A lysine projects from a helix of large ribosomal subunit protein uL29 from Granulicella, surrounded by arginines and small hydrophobic patches. This surface is the target, and the binder is a nanobody.

Target sequence: MELEKIRSLSEEELKGEEAKAAEQLFRIRFAKSLGKQEGVSKIRSLKLDIARFKTIARERQLATAKAGKE

Starting nanobody: QVQLVESGGGLVQPGGSLRLSCAASGSTYVSLYQGWYRQAPGKQRELVAHITEDGSTNYADSVKGRFTISRDNAKNTVYLQMNSLKPEDTAVYYCNEMSVDVSDDSDDDGELYESWGQGTQVTVSS

All structures and binding effects here are model predictions, and experiments might show otherwise. Numbering runs sequentially along each chain, without an antibody numbering scheme. Mutations are always in the binder, and each mutant is compared with the template, the best design so far.

## Glutamate at 32

Problem: In CDR1, L32 rests against target A51 and T55. What does L to E at position 32 do?

Solution: Predicted binding is weaker, and the mutant cannot be placed reliably on the target. A charged group probably suits this small, uncharged patch poorly.

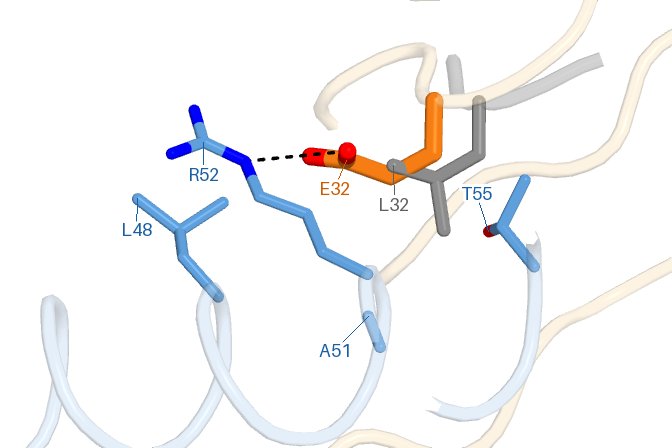
L to E at position 32 near target L48, A51, R52 and T55, with the old side chain gray, the new one orange and target residues blue. In every panel, a dashed line is a polar contact in that particular model; only those that persist from model to model count as bonds in the text.

## Isoleucine at 32

Problem: How does L to I at position 32 fare against the same target A51 and T55?

Solution: It too weakens predicted binding and leaves the pose uncertain. Isoleucine is just as hydrophobic but branches nearer the backbone, so shape seems to matter as well.

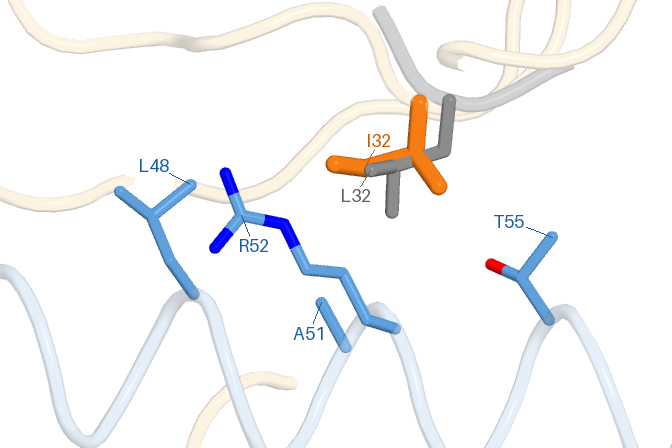
L to I at position 32 near target L48, A51, R52 and T55.

## Arginine at 58

Problem: N58 in CDR2 has no consistent partner. What follows from N to R at position 58?

Solution: Predicted binding is about the same. The arginine only grazes target E59. Binder T52 gains a hydrogen bond to target R7 while binder E53 leaves target L3, perhaps an even trade.

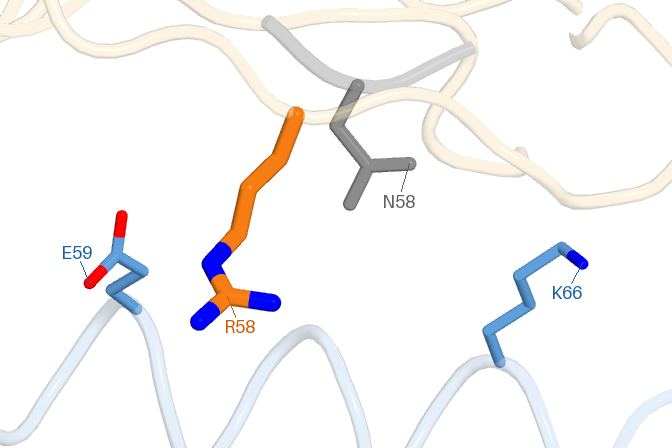
N to R at position 58 with target E59 and K66.

## Positions 54, 58, 59 and 112

Problem: This mutant combines D to S at position 54, N to E at 58, Y to L at 59 and L to Y at 112. D54 touches target L3 and forms a salt bridge with R7, binder N58 and Y59 lack steady contacts, and L112 in CDR3 lies on target A51 and K54. What is the effect?

Solution: Predicted binding is far weaker, with no dependable pose. Losing the salt bridge or crowding position 112 could be responsible, but neither is tested alone.

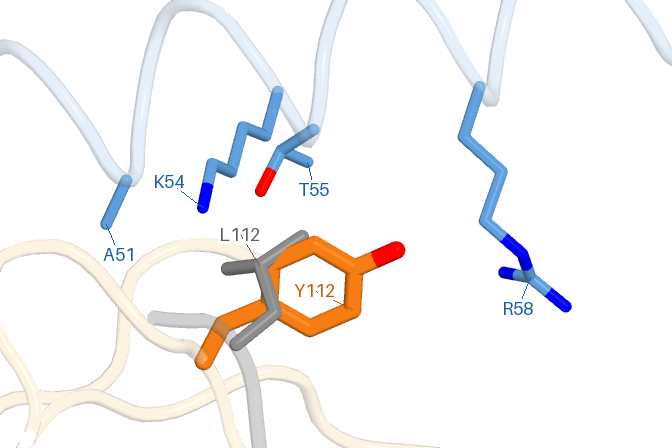
L to Y at position 112 near target A51, K54, T55 and R58.

## Arginine at 110

Problem: G110 in CDR3 skims target K47, I50, A51 and K54. What happens with G to R at position 110?

Solution: The model predicts weaker binding and settles on no pose. Room is probably scarce here, and the nearby target lysines may also repel arginine.

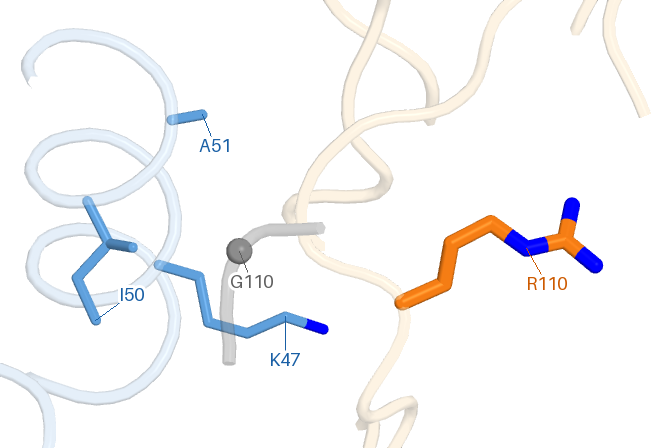
G to R at position 110, laid onto the earlier design's pose, with target K47, I50 and A51.

## Leucine at 98

Problem: M98 in CDR3 makes slight contact with target R58. What does M to L at position 98 change?

Solution: Predicted binding is stronger, and this mutant becomes the template. L98 now packs against target R58. Arginine's stem offers a nonpolar surface, which the less flexible leucine may cover better.

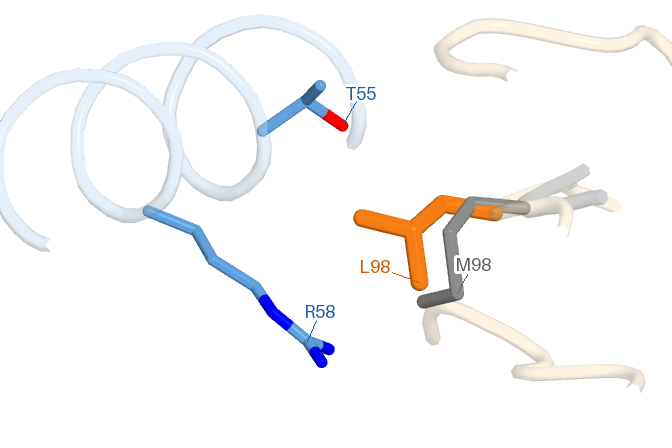
M to L at position 98 with target T55 and R58.

## Positions 59, 103, 112 and 114

Problem: Consider Y to R at position 59, S to K at 103, L to F at 112 and E to R at 114. Y59 brushes target K66, S103 has a backbone hydrogen bond with target K47, L112 sits on target A51 and K54, and E114 pairs with target R58. How does the set fare?

Solution: Predicted binding falls steeply, and no convincing complex emerges. Adding positive charge against a basic surface, at the cost of a salt bridge, is a plausible cause, though the phenylalanine may contribute.

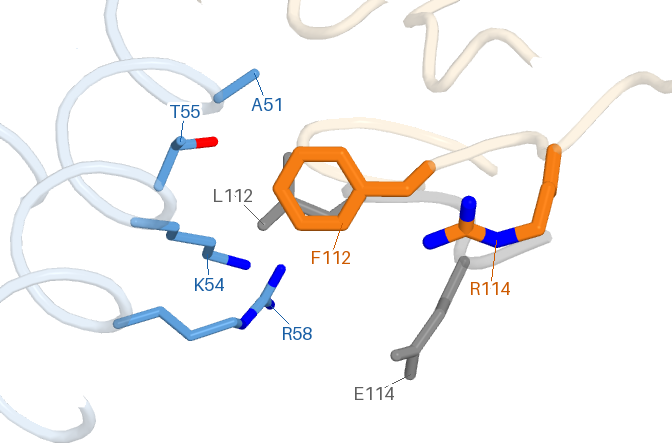
L to F at position 112 and E to R at 114 near target A51, K54, T55 and R58.

## Threonine at 30

Problem: V30 in CDR1 lightly touches target R44 and L48. What comes of V to T at position 30?

Solution: Predicted binding hardly moves. T30 still grazes target L48, while binder Y33 gains contact with target T55 and binder H50 with target E59. This peripheral position seems to tolerate a polar group of similar size.

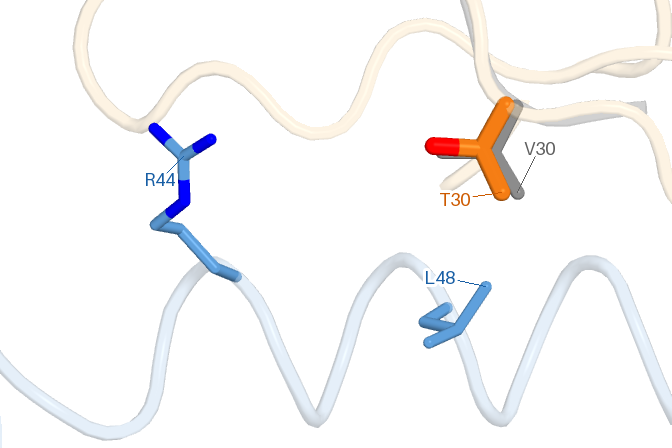
V to T at position 30 with target R44 and L48.

## Phenylalanine at 110

Problem: G110 lies close over target K47, I50, A51 and K54. What does G to F at position 110 bring?

Solution: Weaker predicted binding is the result. The ring packs against target A22, L25 and I50, but binder D108 loses its bonds to target R29 and K47, and binder E53 leaves target L3. As with arginine, bulk here probably displaces the loop.

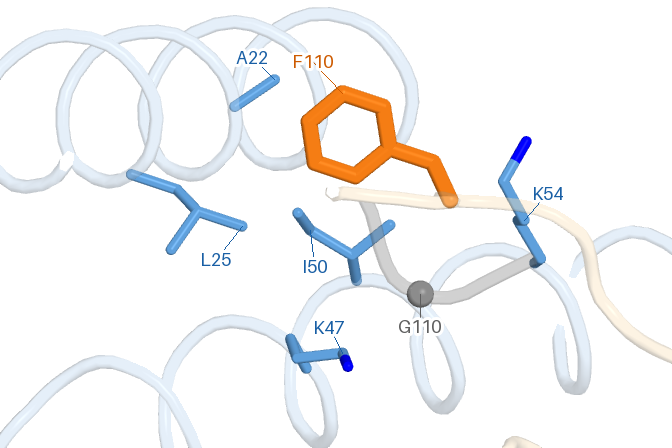
G to F at position 110 with target A22, L25, K47, I50 and K54.

## Positions 98, 101, 103 and 109

Problem: Take L to V at position 98, D to E at 101, S to P at 103 and D to V at 109. L98 lies against target R58, D101 and S103 have backbone hydrogen bonds with target K47, and D109 touches target L25 and pairs with R29. What do these mutations do together?

Solution: Binding is predicted to be much weaker, and the pose is unresolved. Proline may distort the backbone that holds target K47, but no single cause can be assigned.

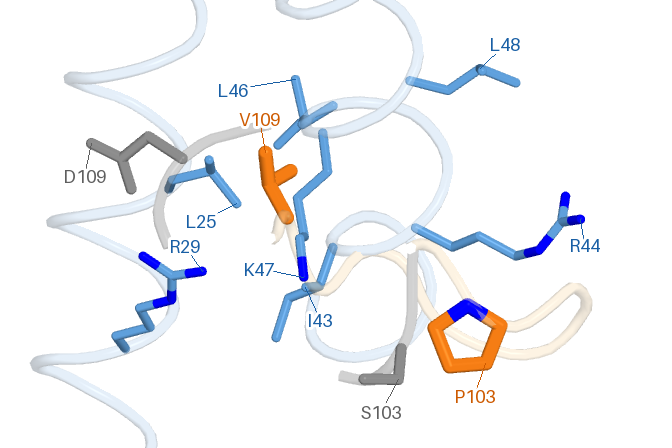
D to V at position 109 and S to P at 103, laid onto the earlier design's pose, near target L25, R29, I43 and K47.

## Methionine at 33

Problem: Y33 in CDR1 leans on target E59 and L62. What is the effect of Y to M at position 33?

Solution: The mutation strengthens predicted binding and joins L98 in the template. M33 packs against target T55 and E59, and binder T52 gains a hydrogen bond to that glutamate. A slim, flexible chain may follow the helix better than a ring.

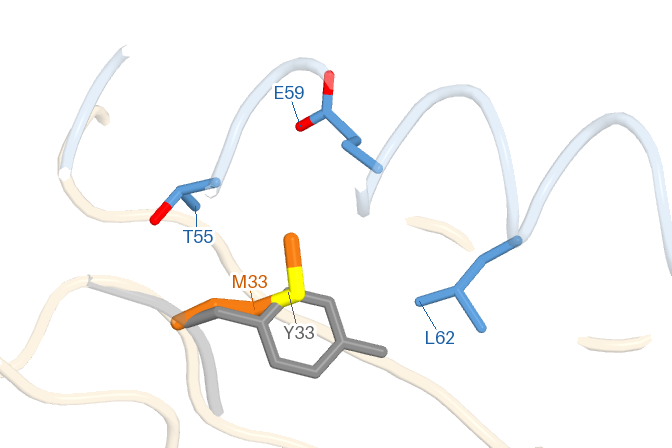
Y to M at position 33 with target T55, E59 and L62.

## Threonine at 106

Problem: S106 in CDR3 hydrogen-bonds to target K47. What follows from S to T at position 106?

Solution: Predicted binding is essentially unchanged. T106 keeps that bond and shows a backbone hydrogen bond with target R29. The retained hydroxyl probably does the same job.

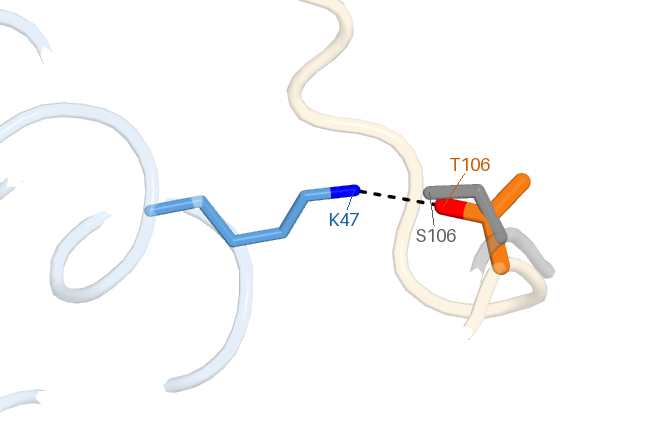
S to T at position 106 with target K47.

## Positions 98, 100, 102 and 104

Problem: Here are L to I at position 98, V to L at 100, V to P at 102 and D to V at 104. The old residues pack against target R58, A51, the R44 and L48 pair, and I43, respectively. How does the mutant compare?

Solution: It is about level in predicted binding, so the template stays. L100 extends to target K47 and L48, V104 reaches target R44, and binder D105 pairs with target K32. However, I98 loosens its hold on target R58 and P102 loses target L48, so gains and losses may cancel.

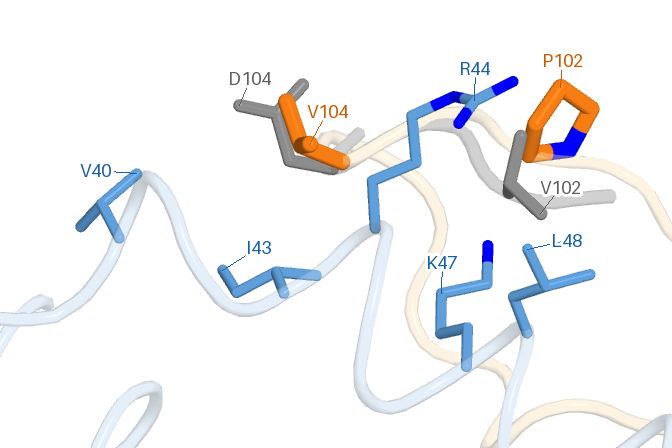
D to V at position 104 and V to P at 102 with target V40, I43, R44, K47 and L48.

## Positions 58, 59, 103 and 108

Problem: The mutations are N to D at position 58, Y to G at 59, S to D at 103 and D to S at 108. N58 grazes target K66, while Y59 and S103 have backbone hydrogen bonds with target K66 and K47, respectively. D108 has one with target R29, plus a salt bridge to K47. What happens?

Solution: Predicted binding is stronger, and all four enter the template. D58 forms a salt bridge with target K66, G59 and D103 keep the backbone bonds, and S108 hydrogen-bonds to target R29 and K47. Binder D105 pairs with target K32, though binder D101, D104 and D109 each give up a contact. Better charge pairing may explain the gain, but the credit belongs to the set.

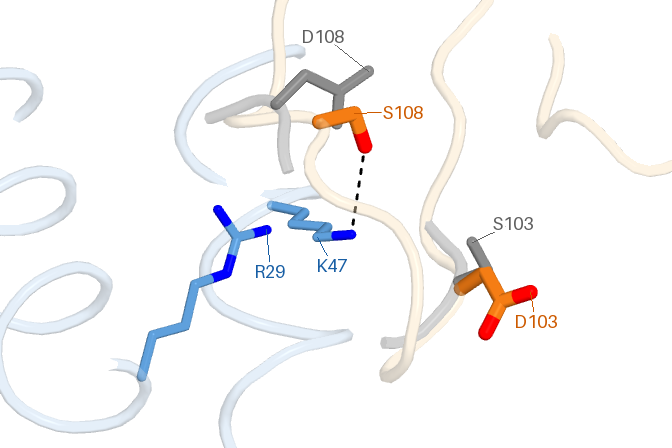
D to S at position 108 and S to D at 103 with target R29 and K47.

## Valine at 109

Problem: D109 forms a salt bridge with target R29. What does D to V at position 109 do alone?

Solution: There is little difference in predicted binding. V109 only skims target L25, R29 and I50. The bridge seems dispensable, perhaps because the neighboring backbone also holds that arginine.

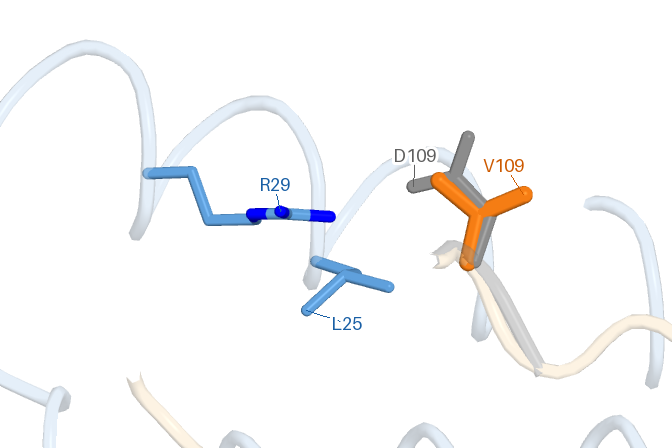
D to V at position 109 with target L25 and R29.

## Isoleucine at 106

Problem: S106 now has backbone hydrogen bonds with target R29 and K47, and a side-chain bond to K47. How does S to I at position 106 fare?

Solution: Predicted binding weakens. I106 packs against target I28, R29 and I43 but loses the bonds to K47. Binder D103 and D105 pick up that lysine, while D105 releases target K32 and D107 releases target R29. Since threonine is tolerated, the missing hydroxyl is a likely cause.

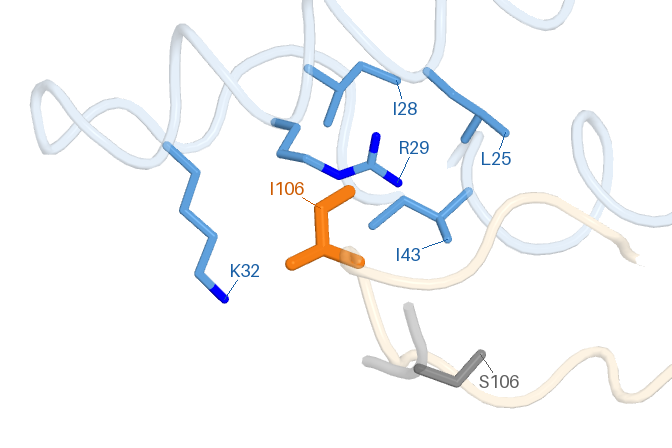
S to I at position 106, the old binder laid onto the new pose, with target L25, I28, R29, K32 and I43.

## Phenylalanine at 32

Problem: L32 still rests on target A51 and T55. What comes of L to F at position 32?

Solution: The prediction is for weaker binding. F32 also reaches target L48 and R52, but binder E53 no longer packs against target L3 and R52, and binder D105 loses target K32. Together with glutamate and isoleucine, this suggests a spot fitted to leucine's shape.

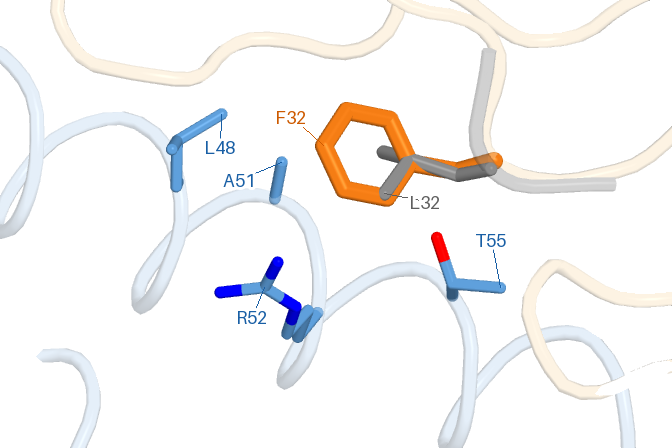
L to F at position 32 with target L48, A51, R52 and T55.

## What this target wants

The best design carries M33, D58, G59, L98, D103 and S108. Its modelled interface is confident, and its predicted binding is far stronger than the start's.

Best design: QVQLVESGGGLVQPGGSLRLSCAASGSTYVSLMQGWYRQAPGKQRELVAHITEDGSTDGADSVKGRFTISRDNAKNTVYLQMNSLKPEDTAVYYCNELSVDVDDDSDSDGELYESWGQGTQVTVSS

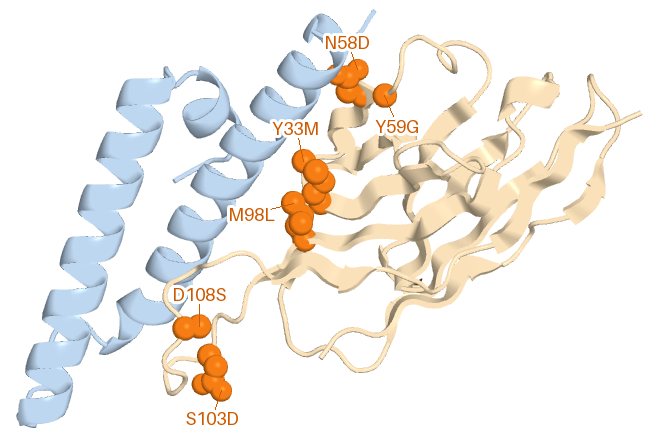
The whole complex, with the target pale blue, the binder pale orange and side chains that differ from the start as orange spheres.

The predictions favor moderate, nonpolar side chains along the target helix: leucine at binder position 32 against target A51 and T55, methionine at 33 against target T55 and E59, and leucine at 98 against target R58. Binder V100, V102 and L112 extend this packing.

Around target R29 and K47, they favor backbone hydrogen bonds from CDR3, a small hydroxyl side chain at binder position 106 and glycine at 110. Acidic residues meet the other basic groups, with binder E53, D54, D58, D105 and E114 facing target R52, R7, K66, K32 and R58, respectively, although none of these pairs is tested alone. Binder positions 30 and 109 appear more forgiving.

The predictions argue against bulk at binder positions 32 and 110, isoleucine at 106 and, more tentatively, several added positive charges. Extra packing tends not to pay when it costs the surrounding polar contacts.